The target was a segment of the bacterial preprotein translocase subunit SecA, with the sequence: MIGTVLKKVIGSKNERDLKKLQPLVACINDLEAEVNKLKDHQLQAKTPEFKERIERGEPLDEILPEAFAVVRETSRRVLGERHFDAQLIGGIVLHKGKIAEMKTGEGKTLASTLPAYINALK

The starting design was a 68-residue minibinder with the sequence: MKKLKKLKKIIKKSKNPEIMEKVLKILLKIFKDEDIDDPDTVKNIIKSFPVIAYLFGDEDFKEILKEV

In silico complex, binder last:
């Protein structure tokens, strides 16, 4: 019976795993107003702040929502392109080492900025 | 292929070349399942750089977008 439940869960697991990411996406979105108000130098100052927090032992999961909010605002300013929720989810999935089904277009470009930035902090 | 070599040259002249080389390695791993000879894949990698470079204090990477 475990094998049958596992097959249902594996098919439903991708959907349930994505739904479990919604609170994290909401957290990133809740930071948007605050991050939008930052001047350019304040936005850039987040990088040494995040590096310092990592050095002090703060878990990456605690930094992740702020880091992604910062990348989204930076992409909006630098490229004129704001991450949609699906692209934030894609970035989280790529960060966890899973395959994101974003094989075409500019969505994978924006999604990839998220894990690339957070891994470059380490 | 020409664009990737140009990107590598720009990285070596950048404000933080060691960090940008690390970023390139990370992006190549993210796109590893795509044909790296595909011009669209290289354009996507190049487009990602100015965002990350900006956050590391290197605003000059915007010029890379003009080559795409």
């Amino acid at each position: 019976m475990i094998g049958t439940v596992l097959k249902k869960v594996i098919g439903s697991k991708n959907e349930r795993d994505l739904k479990k990411l919604q609170p994290l996406v909401a957290c990133i979105n809740d930071l948007e107003a605050e991050v939008n108000k930052l001047k350019d130098h304040q936005l850039q100052a987040k990088t040494p702040e995040f590096k310092e927090r990592i050095e002090r032992g703060e878990p990456l999961d605690e930094i992740l929502p702020e880091a992604f909010a910062v990348v989204r605002e930076t992409s909006r300013r630098v490229l004129g392109e704001r991450h949609f929720d699906a692209q934030l989810i894609g970035g989280i999935v790529l960060h966890k080492g899973k395959i994101a089904e974003m094989k075409t277009g500019e969505g994978k470009t924006l999604a990839s900025t998220l894990p690339a930035y957070i891994n470059a902090l380490k | 292929m020409k664009k990737l070599k140009k990107l590598k040259k720009i990285i070596k002249k950048s404000k933080n070349p060691e960090i940008m080389e690390k970023v390139l390695k990370i992006l190549l791993k993210i796109f590893k399942d795509e044909d790296i000879d595909d011009p669209d894949t290289v354009k996507n990698i190049i487009k990602s750089f100015p965002v990350i470079a900006y956050l590391f204090g290197d605003e000059d990477f915007k010029e890379i977008l003009k080559e795409v």

The site was largely helical. Helix 2 of the binder lay along target residues K108 to A120, and the following loop paired binder E34 with target K108. Helix 3 reached from target T109 across a mostly nonpolar surface, including V70, V71, L79 and Y117, to D40 and Q44, while helix 4 touched the edge. All structures were modelled, and every effect on binding was judged from a prediction of the interface, with nothing measured. Each mutant was built on, and compared with, the best design so far, termed the reference.

The first mutant carried Y54F in helix 3, where the tyrosine hydrogen-bonded to target D40 and packed against D40, Q44, T74 and V78. Computed binding was essentially unchanged, and the starting design remained the reference. Phenylalanine lost the bond to D40 but kept the packing and a backbone hydrogen bond to target Q44, suggesting that the hydroxyl was dispensable.

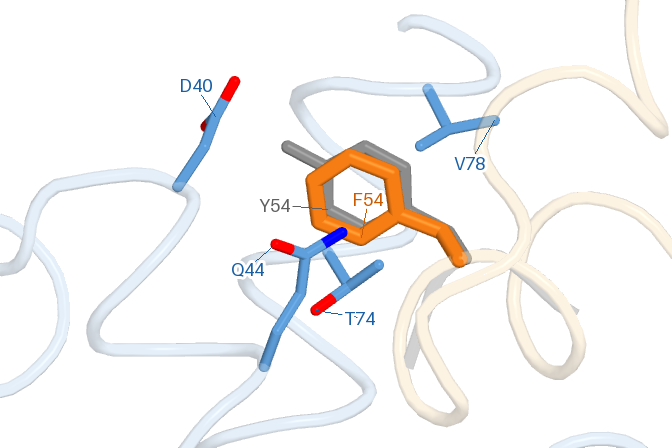
Y54F beside target D40, Q44, T74 and V78, with the old side chain in gray, the new one in orange and target residues in blue. The close-ups each come from a single predicted structure, whose polar contacts are dashed; the description keeps to bonds found in a majority of the models.

S48A was tested with D58P. Binder S48, in helix 3, hydrogen-bonded to target S112 and the backbone of T109, whereas D58 lay in a loop without lasting target contact. Predicted affinity held level, and neither substitution was kept. Alanine only grazed target T109, S112 and T113, and the proline stayed clear. The serine's bonds may have done little more than repay the cost of removing its hydroxyl from water.

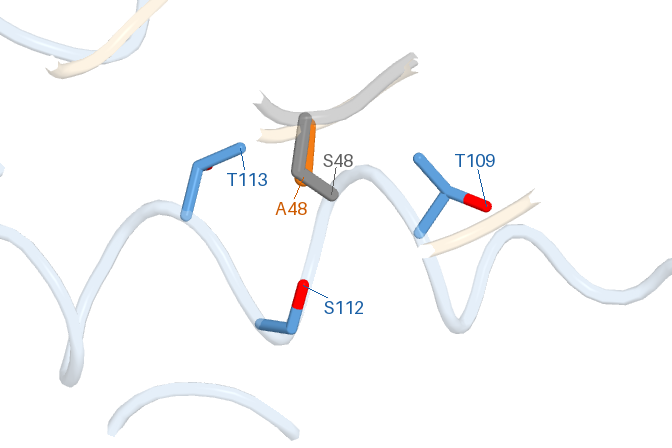
S48A with target T109, S112 and T113.

Another mutant combined K22V, N44R, I52V and Y54F. Binder K22, in helix 2, touched target A120 and hydrogen-bonded to the backbone of K122. In helix 3, N44 hydrogen-bonded to target T109, I52 packed on A116 and Y117, and Y54 sat as before. The mutant was predicted to bind about as well as the reference and was set aside. V22 kept only target A120, R44 moved to G105, V52 kept only Y117, and F54 again preserved the ring's packing. The lost bonds seemed inexpensive, although opposing effects could have cancelled.

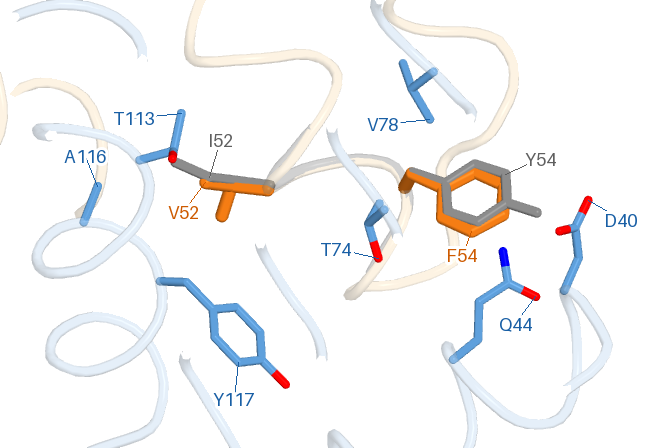
Y54F and I52V among target D40, Q44, T74, V78, T113, A116 and Y117.

F56M replaced a helix 3 ring that rested on target T47, Y117 and A120. The substitution was predicted to leave binding much the same and was not retained. Methionine held only target Y117, but new contacts elsewhere, including a hydrogen bond from binder E34 to target T104, may have compensated.

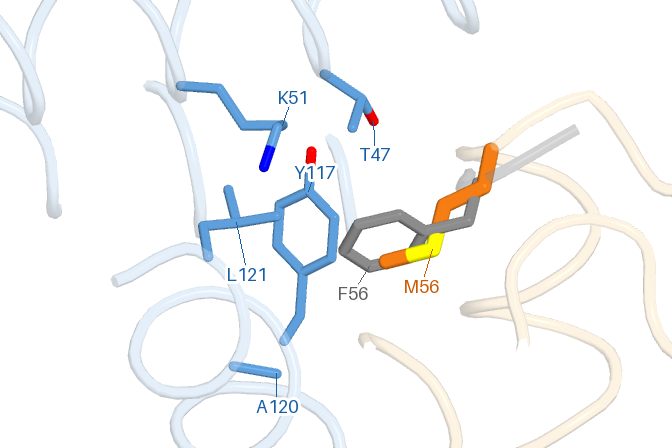
F56M with target T47, K51, Y117, A120 and L121.

In helix 2, I26H altered a residue packed against target A116, N119 and A120. Computed binding barely moved, so the isoleucine stayed. Histidine touched target P115, A116 and N119, and this partly polar patch apparently did not require an aliphatic partner.

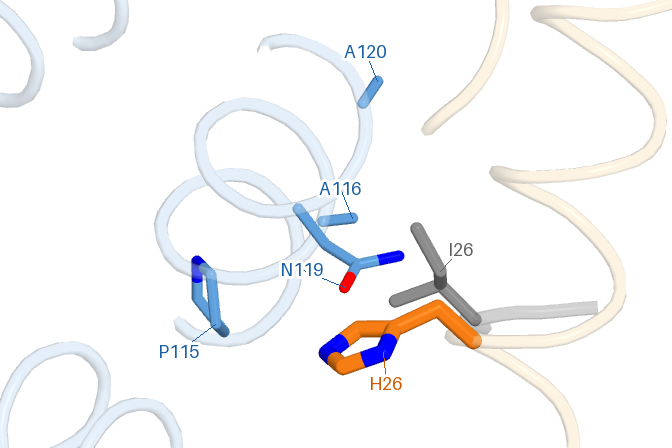
I26H with target P115, A116, N119 and A120.

P50A removed a helix 3 proline that just brushed target V78. Predicted affinity was similar, and the reference stood. Alanine made no lasting contact. Binder V51 gained target V78 while binder I30 lost L94 and P115, part of a rearrangement with no evident net benefit.

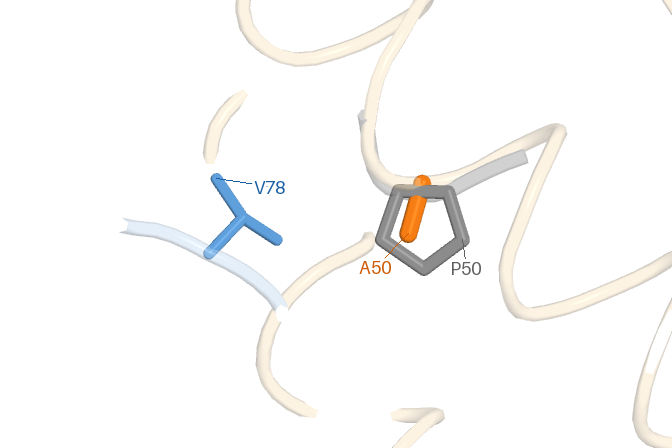
P50A near target V78.

In helix 4, E59Q neutralized a glutamate that hydrogen-bonded to target Q44. No appreciable change in binding was predicted, and E59 was retained. Glutamine lay against target Q44 without the bond, implying that neither bond nor charge was essential.

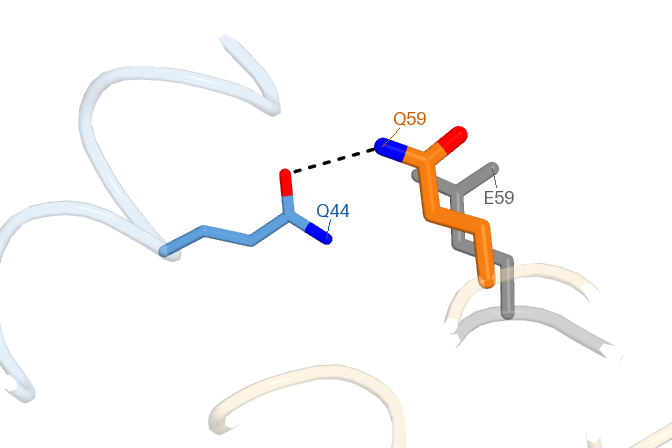
E59Q with target Q44.

I19T was then paired with N44R. Binder I19, in helix 2, made marginal contact with target K51, and N44 hydrogen-bonded to and packed on target T109. Computed binding went up, and this mutant became the reference. T19 grazed target A120, R44 rested on G105, and the backbone of binder I30 gained a hydrogen bond to target K108. Arginine's length may have suited the reach to that target loop. However, N44R had already appeared in a neutral combination and neither substitution was tested alone, so the gain could not be assigned.

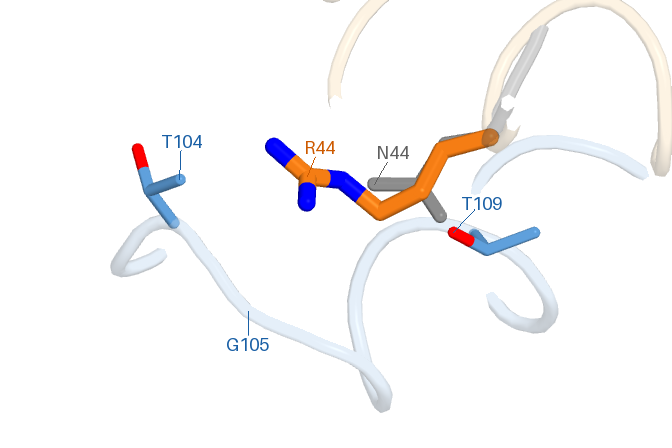
N44R with target T104, G105 and T109.

On this background, K22T shortened the lysine that touched target A120 and bonded to the backbone of K122. Predicted affinity stayed about the same, and the mutant was not adopted. Threonine scarcely reached target A120, again suggesting that the bond to the target's chain end contributed little.

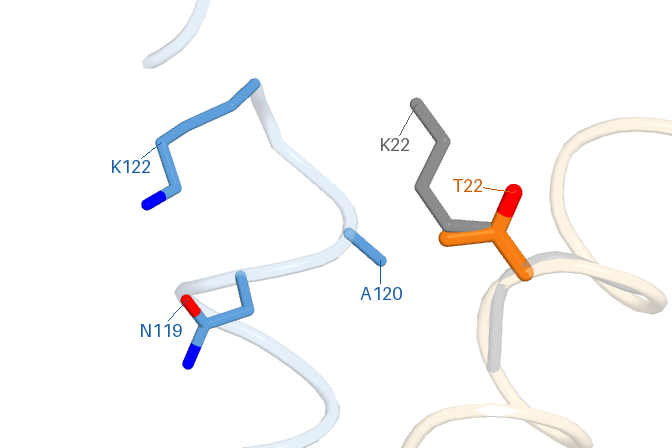
K22T with target N119, A120 and K122.

I26A, S48A, I52V and D60E were introduced together. Binder I26 now packed on target A116 and N119, S48 bonded to T109 and S112, and I52 lay on A116 and Y117, while D60 in helix 4 had no persistent contact. The mutant was predicted to bind neither better nor worse, leaving the reference in place. A26 and V52 kept their partners, with V52 adding target T113. A48 made only light contact and E60 remained free. Smaller side chains seemed tolerable here, perhaps because the helices could settle against the target, as new contacts from binder V51 to target V78 and T113 suggested.

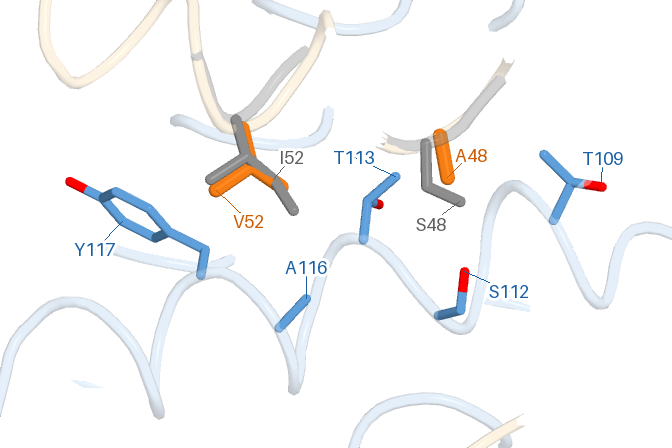
I52V and S48A with target T109, S112, T113, A116 and Y117.

The next mutant brought together K22T, I26T, S48A and Y54F. The old residues engaged target A120 and K122, A116 and N119, T109 and S112, and the surface between D40 and V78, respectively. The set was predicted to strengthen binding, and all four substitutions entered the reference. T22 and A48 touched the target lightly, T26 packed on target A116, and F54 kept the ring's contacts. The backbone of binder R44 also gained a hydrogen bond to target T109. Trimming side chains may have improved the overall fit. Only I26T was previously untried, but the others could have behaved differently in combination, so it could not be given the credit.

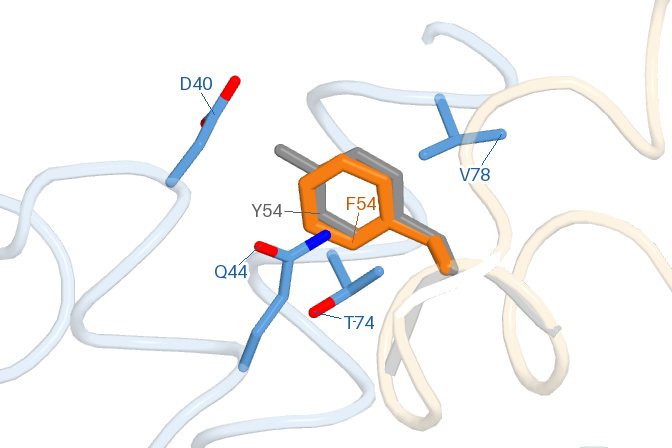
Y54F with target D40, Q44, T74 and V78.

V23P, L27F and F31W in helix 2 were combined with F56M. Binder V23 skimmed target A116 and A120, L27 packed on S112 and A116, F31 on K108, and F56 on T47, Y117 and A120. Predicted affinity fell, and the mutant was discarded. F27 and M56 kept the same partners, P23 packed on target A120, and W31 added T109 and S112, while binder I30 lost target P115. The contacts offered no clear explanation. A proline, lacking the amide hydrogen that helices use, together with two larger side chains may have distorted or displaced helix 2.

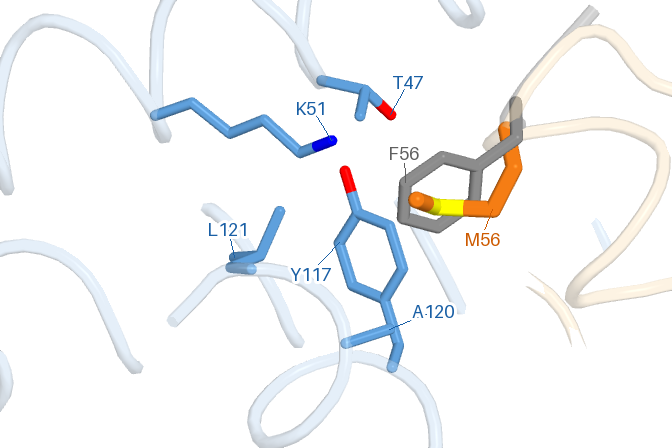
F56M with target T47, K51, Y117, A120 and L121.

P50A was revisited in the current reference, where the proline still only brushed target V78. This time computed binding went down, so P50 stayed. Alanine touched target V78 just as lightly, and binder R44 lost its backbone bond to target T109. Binder I30 lost target L94 and P115, as it had in the neutral P50A mutant, so that loss alone could not explain the result. The proline's rigidity may have mattered more in this background.

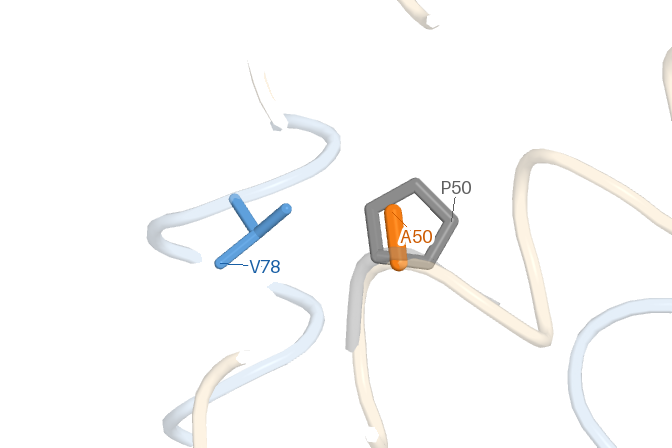
P50A beside target V78.

E34D was tested with A48E. The loop residue E34 hydrogen-bonded to target T104 and formed a salt bridge with K108, while A48 lay loosely over T109, S112 and T113. The pair was predicted to weaken binding and was rejected. Aspartate preserved the loop's interactions. E48 packed on target T109 and hydrogen-bonded to T113, but binder K47 lost its contact with target T109. Since serine and alanine had both been accommodated at position 48, a larger, charged group in that space was a plausible cause, though it was not isolated.

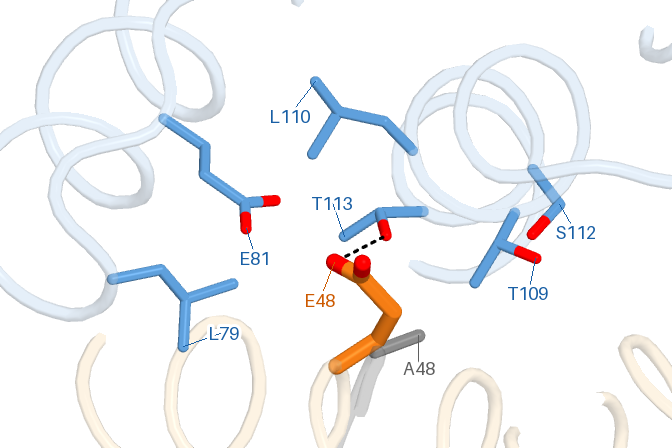
A48E with target L79, E81, T109, L110, S112 and T113.

A further mutant carried K29G, E34I, V51A and E59D. Binder K29, in helix 2, barely reached target I99, E34 engaged T104 and K108, V51 packed on T74, S75 and L79, and E59 bonded to Q44. It was predicted to bind worse, and the reference was kept. G29 made no lasting contact, A51 held only target L79, and D59 retained its bond. I34 exchanged polar interactions for packing on target L94 and K108, while binder D35 and D38 formed salt bridges with that lysine. Reduced packing at 51, the loss of the bond to target T104, or a helix loosened by glycine could each have contributed.

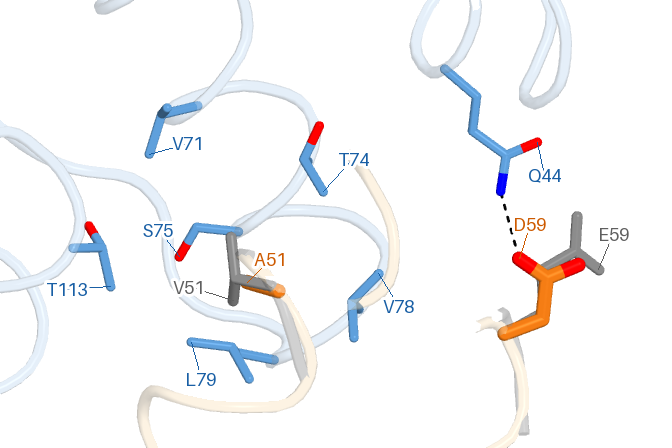
V51A and E59D with target Q44, V71, T74, S75, V78, L79 and T113.

K62I replaced a helix 4 lysine that hydrogen-bonded to the backbone of target V78. Predicted affinity rose, and the mutant became the reference. Isoleucine had no persistent target contact, so the benefit was probably indirect, perhaps through packing within the binder. Binder T22 gained target N119 and binder V51 gained T113, but both contacts had also appeared in an unfavorable mutant. Binder R44 lost its bond to target T109, which was thus not required for a favorable prediction.

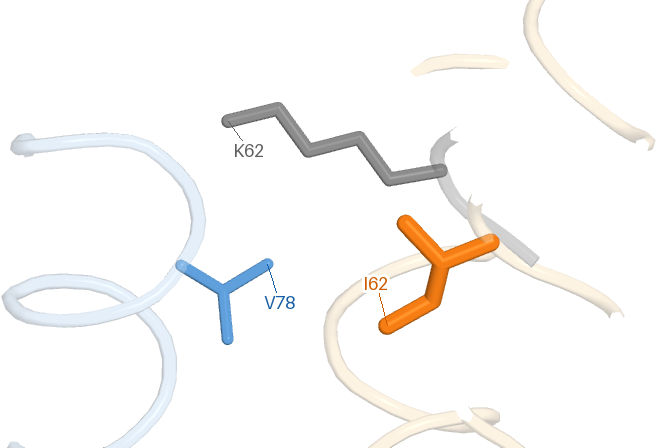
K62I near target V78.

This mutant was the best overall, carrying I19T, K22T, I26T, N44R, S48A, Y54F and K62I. Its interface was modelled with confidence, and it was predicted to bind far better than the starting design. Its sequence was: MKKLKKLKKIIKKSKNPETMETVLKTLLKIFKDEDIDDPDTVKRIIKAFPVIAFLFGDEDFIEILKEV

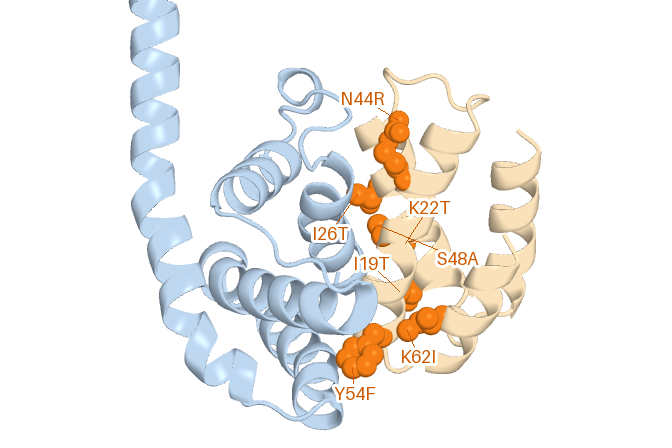
The final complex, with the target in pale blue, the binder in pale orange and side chains that differ from the start as orange spheres.

Taken together, the predictions favored a nonpolar face on binder helix 3: V51 against target T74, S75 and L79, an aliphatic residue at 52 against A116 and Y117, an aromatic ring at 54 between Q44 and V78, and F56 on T47, Y117 and A120. Binder L55, reaching target L43, V70 and V71, was never varied, so its importance was inferred from contacts alone. The same held for binder I30 against target L94 and P115, and for the salt bridge from binder K47 to target E81. In and just after helix 2, the favored design kept L27 on target S112 and A116, F31 on K108, and an acidic residue at 34 facing T104 and K108.

Around this core, the predictions favored threonines at binder positions 19, 22 and 26, arginine at 44, a small residue at 48, proline at 50 and isoleucine at 62, although only the last two were supported by single substitutions. They disfavored combinations that put proline, glycine or larger rings into helix 2, placed glutamate at 48, or shrank V51 while removing the acid at 34. Several side-chain hydrogen bonds were given up at no predicted cost, and additional contacts were not in themselves a sign of better computed binding.